The target is a cupin domain-containing protein from Actinomycetes, annotated as an (S)-ureidoglycine aminohydrolase. Its site combines a short helix and adjoining loop with neighboring strands.

Target sequence, possibly a single domain: MSTESAVPRVLSPDVRSHPLESDELDPSDVVAGAPATASAGLAELGGIEVGIWEITEGTVRDTEADEIFVVLSGSGTVTFEDGAVLELGPGIAVRLRAGERTVWEIRDRLRKIYVV

Starting minibinder, 92 residues: MYKINLTVNLFGEKIEVEFLLDDKEDDLSVKSYVQVEVKGETYKIYAVIFKIAGKKWASVRLYSVEEKRVLWAVKKELGKDEREWNASITYN

Computed backbone of the complex, before any changes:
């Protein structure tokens, strides 16, 4: 009965500085350095999650989910199984497909908006 | 088999670990770890060999169980005929 307006219009006053919660990164996925990840959910829209994710300098490997992301800040590369290497920096939008194996080399702490 | 000899200098204490990994041509990823205690703290040391984009890499990492984080990791691209890597990590 009560239909609360549970989702405010403003999801974050500034996604670039939005506080994040540290994630546990599987140690076997850390390839070089001491990278750490953090994230925060912003909203769910029709079963799709929108949030913020951040990773510090280092190299990690991952198996991807079906995702779109847009980089807000930072730099690095992501390498895919087919040999593609994408240079990451503010403004790039990338589609990831579930099951893709990747290597992320982060040169400068990278923050992205994700849609999964 | 691929052999990794890892020396870890952790808060002045030296730990030596040997990993033997079966890196068969068709394997996409192989991994192993050992657990050690240093000055009452528990650590895990992981070794991984993996392939992506036609290249093969090895990585070793020092993980703190109590802090729940990787303290440091190092990597090496493996040459086709290379069967041994002498690696080191120092953390103070």
């Amino acid at each position: 009965m009560s239909t609360e307006s549970a989702v405010p219009r403003v999801l974050s006053p500034d996604v670039r500085s939005h506080p994040l919660e540290s994630d546990e990164l599987d140690p076997s996925d850390v390839v070089a350095g001491a990278p750490a990840t953090a994230s925060a959910g912003l909203a769910e829209l029709g079963g799709i999650e929108v949030g913020i994710w951040e990773i510090t300098e280092g190299t990690v490997r991952d198996t991807e989910a079906d995702e779109i992301f847009v980089v807000l800040s930072g730099s690095g590369t992501v390498t895919f199984e087919d040999g593609a290497v994408l240079e990451l920096g503010p403004g790039i939008a990338v589609r990831l497909r579930a099951g893709e194996r990747t290597v992320w080399e982060i040169r400068d702490r990278l923050r992205k908006i994700y849609v999964v | 088999m691929y052999k990794i000899n890892l020396t870890v200098n952790l808060f002045g204490e030296k730990i030596e670990v040997e990993f033997l990994l079966d890196d068969k041509e068709d394997d996409l990823s192989v991994k192993s770890y050992v657990q050690v205690e240093v000055k009452g703290e528990t650590y895990k040391i992981y070794a991984v060999i993996f392939k992506i984009a036609g290249k093969k890499w090895a990585s070793v990492r020092l993980y703190s169980v109590e802090e729940k984080r990787v303290l440091w990791a190092v990597k090496k691209e493996l040459g086709k005929d290379e069967r041994e890597w002498n690696a080191s990590i120092t953390y103070n």

The binder's strands lie against target residues Pro27 to Ala34 and reach across to target Arg61, Arg101 and Val103. All structures and binding effects described here are computed rather than measured. Each candidate is compared with the baseline, the best design so far.

The first candidate changes binder arginine 61 to glutamine and tyrosine 63 to alanine. Both original residues touch target Pro27, and the arginine hydrogen-bonds to the backbone of Pro27 and Val30. The predicted interaction is greatly weakened. No reliable pose emerges, so the two changes cannot be disentangled.

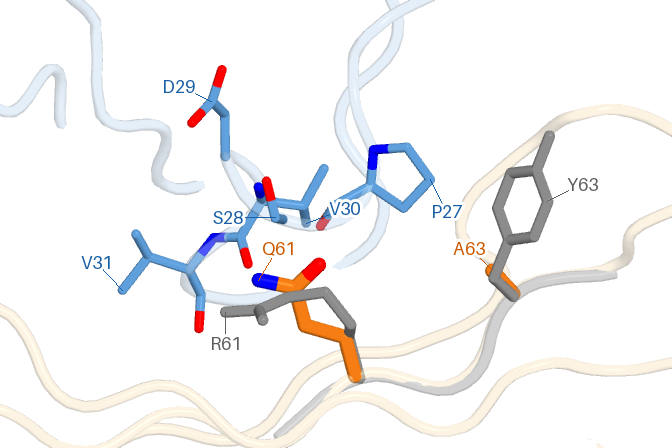
Binder arginine 61 to glutamine and tyrosine 63 to alanine, overlaid on the earlier pose near target Pro27 and Val30, with old side chains gray, new ones orange and target residues blue. Here and below, any dashes link polar atoms that lie close in one sampled model; the text goes by what most predictions agree on, which may be fewer bonds.

Next, binder alanine 73 changes to tyrosine and lysine 75 to leucine. Ala73 shares a backbone hydrogen bond with target Gly33, while Lys75 forms a salt bridge with target Glu105. In simulations, this variant is predicted to bind far less favorably and has no dependable placement. Crowding of the loop and loss of the lysine's contacts are both plausible causes.

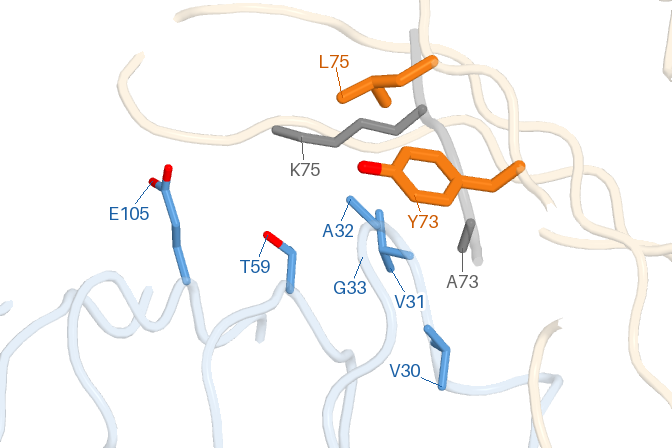
Binder alanine 73 to tyrosine and lysine 75 to leucine, near target Gly33 and Glu105.

Changing binder lysine 68 to glycine removes a side chain without lasting target contacts. The model expects diminished binding. Gly68 also lacks a partner, and binder Tyr46 leaves target Pro27. Flexible glycine may loosen its strand.

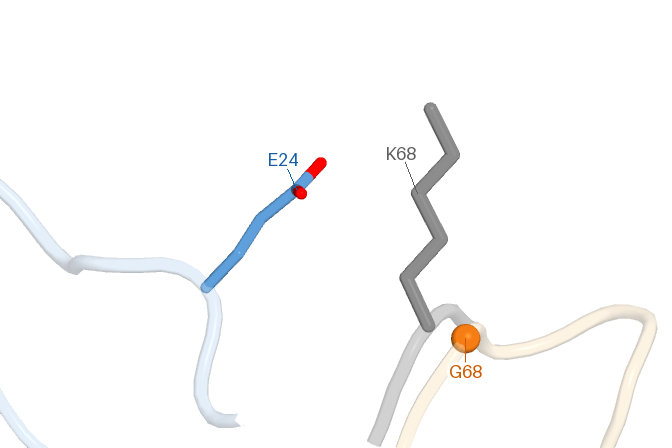
Binder lysine 68 to glycine, near target Glu24.

Another candidate changes binder lysine 68 to histidine and valine 74, which grazes target Val31 and Ala32, to phenylalanine. The computed interaction is much weaker. With the pose uncertain, contacts offer no explanation.

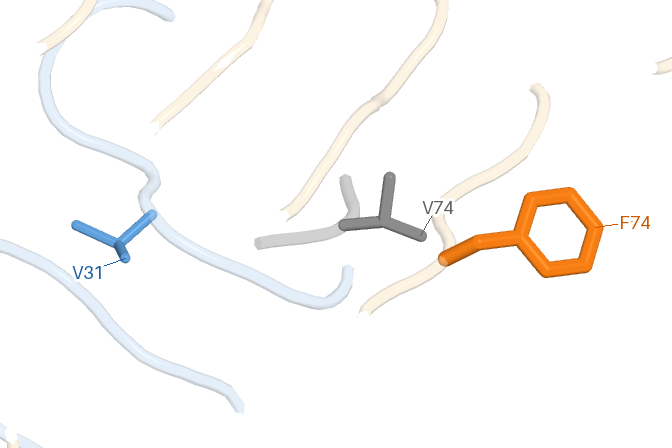
Binder valine 74 to phenylalanine, near target Val31.

Binder leucine 28 to tryptophan is paired with alanine 73 to leucine. Leu28 brushes target Arg101, and Ala73 rests on target Ala32. The variant is predicted to bind far less favorably, with no convincing arrangement. Leucine may be too large where the backbones meet, though the tryptophan could also contribute.

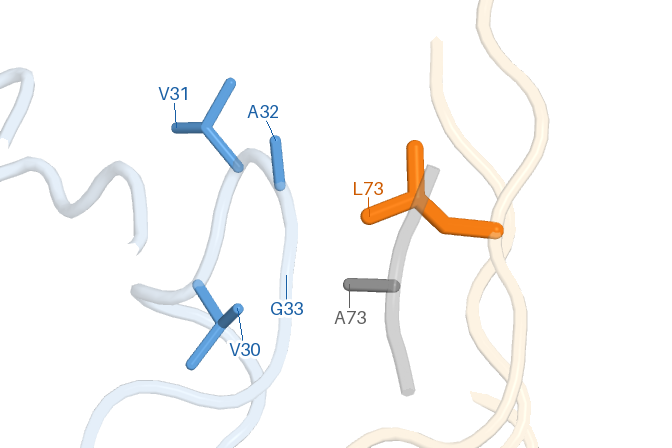
Binder alanine 73 to leucine, beside target Val30 through Gly33.

The next changes are binder phenylalanine 50 to arginine and alanine 73 to lysine. Phe50 lies against target Val31, Arg61 and Val103, while Ala73 meets the target loop. Expected binding is sharply diminished, and the pose is unresolved. Replacing a ring on this partly hydrophobic patch with a positive charge may be costly, as may enlarging position 73.

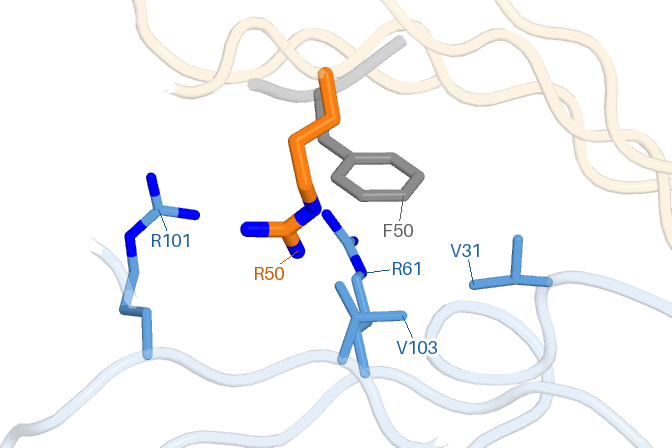
Binder phenylalanine 50 to arginine, overlaid on the earlier pose near target Val31, Arg61, Arg101 and Val103.

Binder lysine 31 to glutamine and leucine 71 to glutamate alter residues that only skim target Ser28 and Ala34, respectively. The predicted interaction is weakened. Gln31 grazes target Arg61, and Glu71 still skims Ala34. The cost may be indirect, since hydrogen bonds disappear from binder Ser29 to target Arg61 and from binder Arg61 to target Val30.

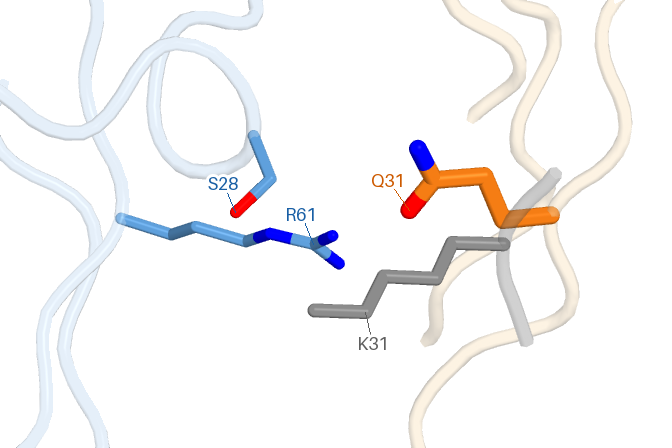
Binder lysine 31 to glutamine, near target Ser28 and Arg61.

Binder aspartate 23 to methionine alters a loop residue with no persistent target contact. In simulations, the variant is predicted to bind more favorably, and it becomes the baseline. Met23 has no regular partner either, and binder Tyr46 and Ile52 lose some packing, so the contacts do not explain the gain.

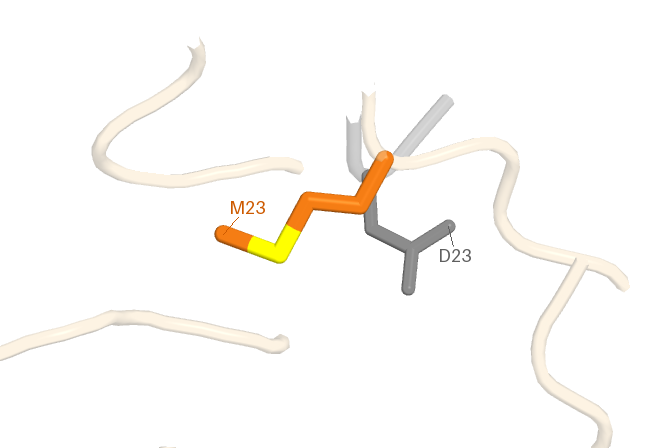
Binder aspartate 23 to methionine, with no target residue close enough to draw.

Binder lysine 75 to leucine is now tested alone. In this baseline, Lys75 touches target Val31, Ala32 and Thr59 and pairs with Glu105. The model expects greatly diminished binding. Of those partners, Leu75 keeps only Val31, suggesting that lysine's reach, its charge or both matter here.

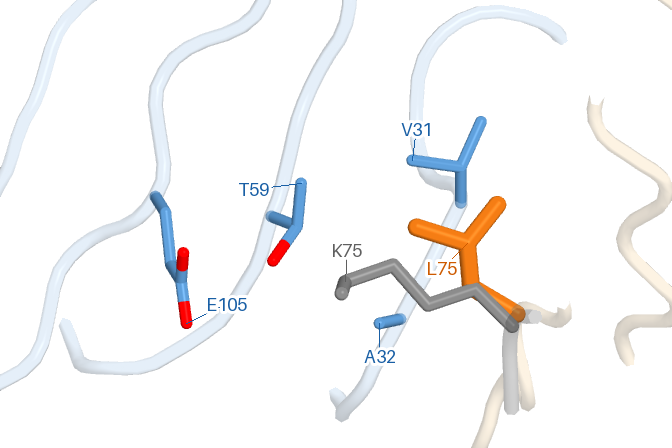
Binder lysine 75 to leucine, near target Val31, Ala32, Thr59 and Glu105.

Binder serine 29 to glutamate comes with tryptophan 57 to isoleucine. Ser29 hydrogen-bonds to target Arg61, whereas Trp57 has no consistent target partner. The predicted interaction is strengthened, and both changes are kept. Glu29 forms a salt bridge with target Arg61, and Ile57 brushes target Val31. The charge pair is a plausible contributor, although it is not tested separately. Binder Lys75 loses its bridge to target Glu105, so that bridge appears dispensable here.

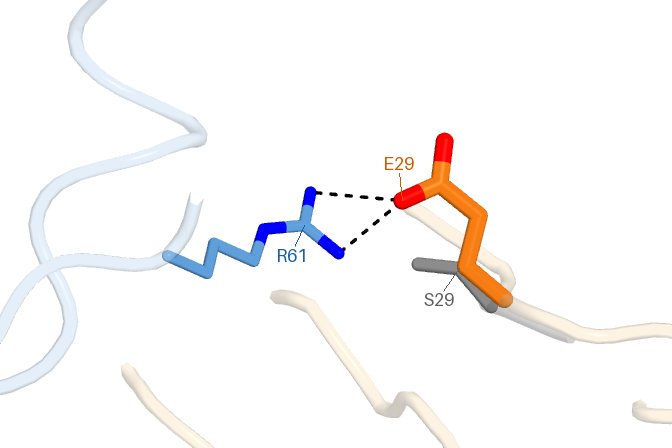
Binder serine 29 to glutamate, near target Arg61.

The following candidate changes binder lysine 51 to valine and arginine 61 to asparagine. The lysine's backbone hydrogen-bonds to target Arg101, and the arginine bonds to the target backbone at Pro27 and Val30. The variant is predicted to bind more favorably and becomes the baseline. Both replacements preserve those bonds, while binder Lys31 gains a hydrogen bond to target Ser28 and binder Lys68 a salt bridge with target Glu24. Valine's preference for strands or asparagine's compactness may improve the fit.

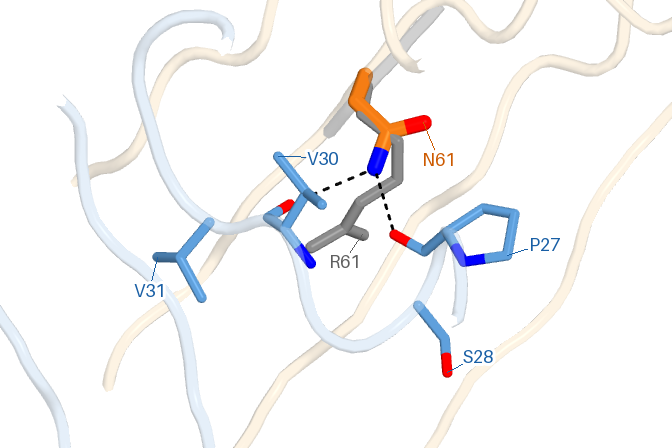
Binder arginine 61 to asparagine, near target Pro27, Ser28 and Val30.

Binder isoleucine 52 to lysine is combined with alanine 73 to valine. Ile52 nestles among target Phe80, Glu81, Arg101 and Val103, and Ala73 bonds to target Gly33. Expected binding is greatly diminished. Lys52 pairs with target Glu105, but the hydrogen bonds to target Gly33, Arg101 and Val31 vanish. Either change might shift the binder out of alignment.

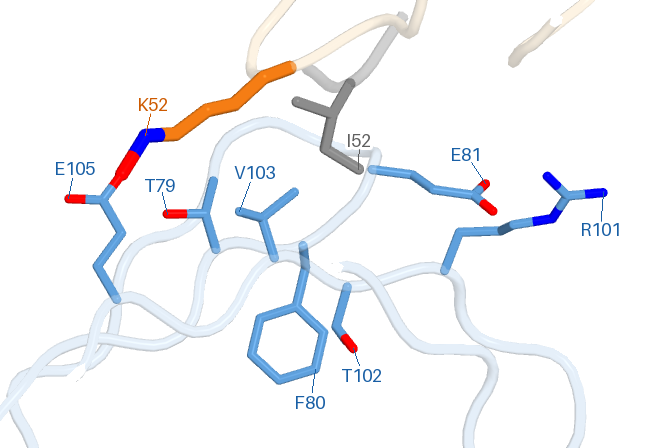
Binder isoleucine 52 to lysine, near target Phe80, Val103 and Glu105.

Binder leucine 28 to tyrosine and isoleucine 52 to phenylalanine both alter residues touching target Arg101. The predicted interaction is roughly preserved, and the baseline stays. Tyr28 retains its contact and Phe52 additionally reaches target Thr79 and Thr102. Losses elsewhere, including binder Val51's backbone bond, may offset the broader packing.

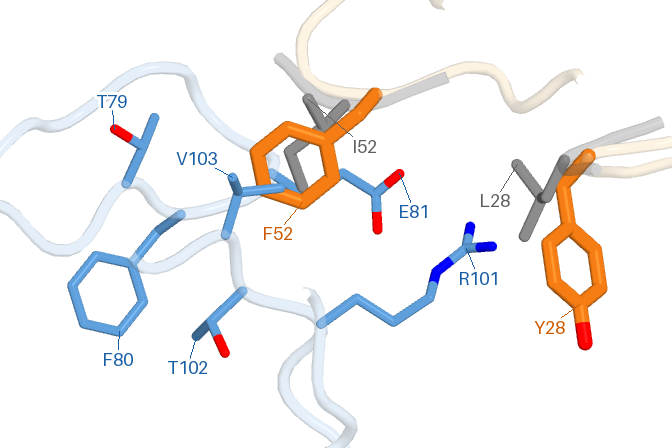
Binder isoleucine 52 to phenylalanine and leucine 28 to tyrosine, near target Phe80, Arg101 and Val103.

Binder aspartate 22 to glutamate accompanies tryptophan 72 to isoleucine. Asp22 lacks a stable target contact, while Trp72 covers target Gly33 and Ala34. In simulations, the variant is predicted to bind about as favorably as the baseline, which is retained. Glu22 remains unengaged and Ile72 only grazes the loop, suggesting that the large ring is not essential.

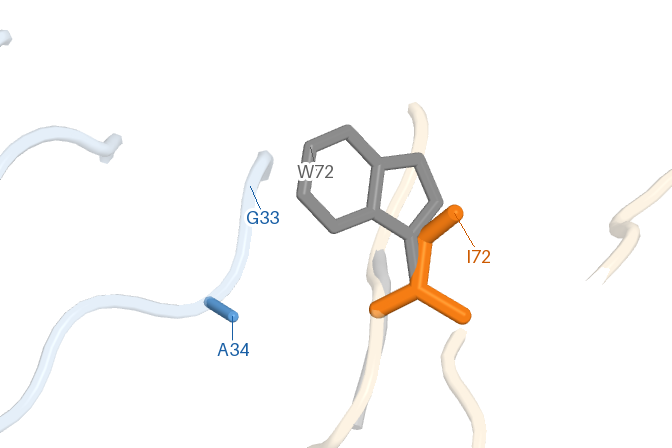
Binder tryptophan 72 to isoleucine, beside target Gly33 and Ala34.

Binder glutamate 29 to aspartate is tested with valine 70 to isoleucine. Glu29 pairs with target Arg61, and Val70 rests on target Pro27 and Val30. The model expects essentially unaltered binding, and neither change is kept. Both replacements maintain those contacts, probably because their chemistry is conserved, although binder Lys68 loses its salt bridge.

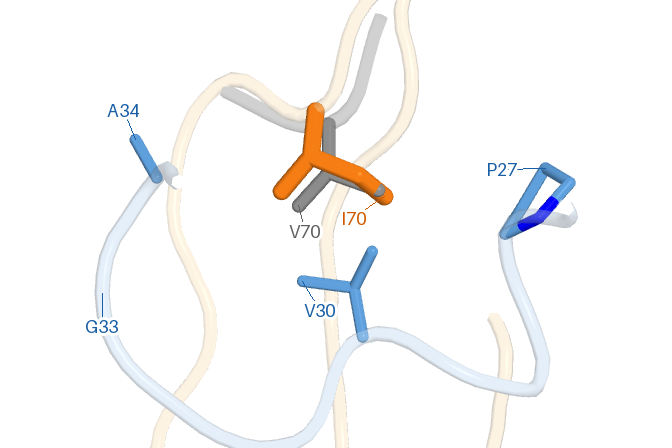
Binder valine 70 to isoleucine, near target Pro27 and Val30.

Binder leucine 28, which lies against target Arg101, changes to glutamine, and valine 70, against target Pro27 and Val30, changes to methionine. The predicted interaction is about the same, so the baseline stands. Gln28 adds a hydrogen bond to Arg101, and Met70 extends to target Ala34. The cost of ordering flexible side chains may cancel these additions.

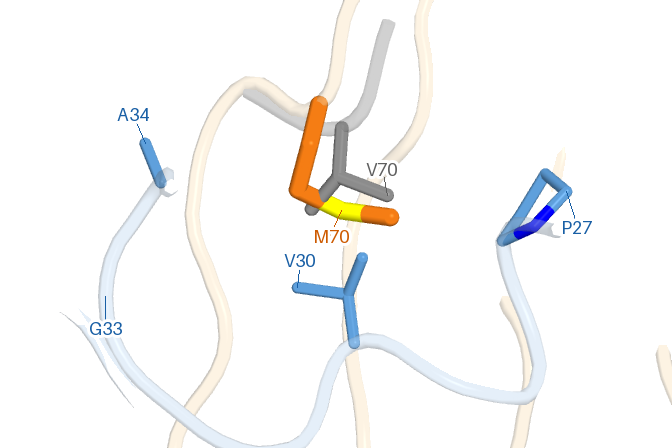
Binder valine 70 to methionine, near target Pro27, Val30 and Ala34.

The best design carries aspartate 23 to methionine, serine 29 to glutamate, lysine 51 to valine, tryptophan 57 to isoleucine and arginine 61 to asparagine. It is predicted to bind far better than the start, with a confidently modelled interface.

Its sequence is: MYKINLTVNLFGEKIEVEFLLDMKEDDLEVKSYVQVEVKGETYKIYAVIFVIAGKKIASVNLYSVEEKRVLWAVKKELGKDEREWNASITYN

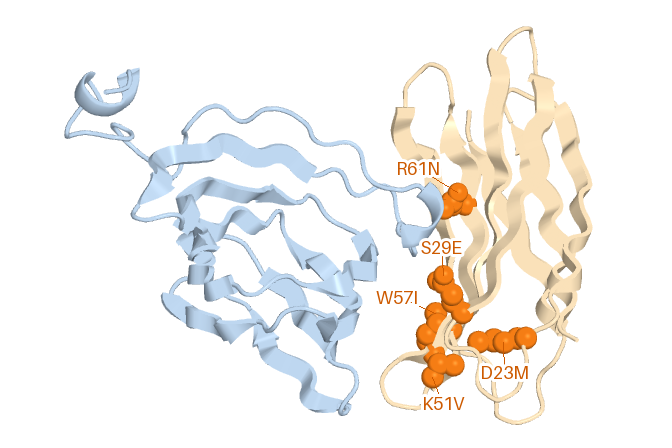
The final complex, with the target pale blue, the binder pale orange and side chains that differ from the start as orange spheres.

Against this target, the predictions favor a binder that hydrogen-bonds to exposed backbone: binder Asn61 to target Pro27 and Val30, Ser59 to target Val31, and Ala73 to target Gly33. The backbone at binder position 51 adds a bond to target Arg101. Around these bonds, they favor hydrophobic packing, with binder Tyr46, Tyr63 and Val70 on target Pro27, and binder Phe50 and Ile52 around target Val103. They also favor an acidic residue at binder position 29, facing target Arg61, and lysines at binder positions 31, 68 and 75.

Binder positions 28, 70 and 72 appear tolerant, and position 52 accepts an aromatic ring. The predictions disfavor glycine at 68 and leucine at 75. They also argue against positive charge at 50 or 52 and side chains larger than alanine at 73, although that evidence comes only from paired changes.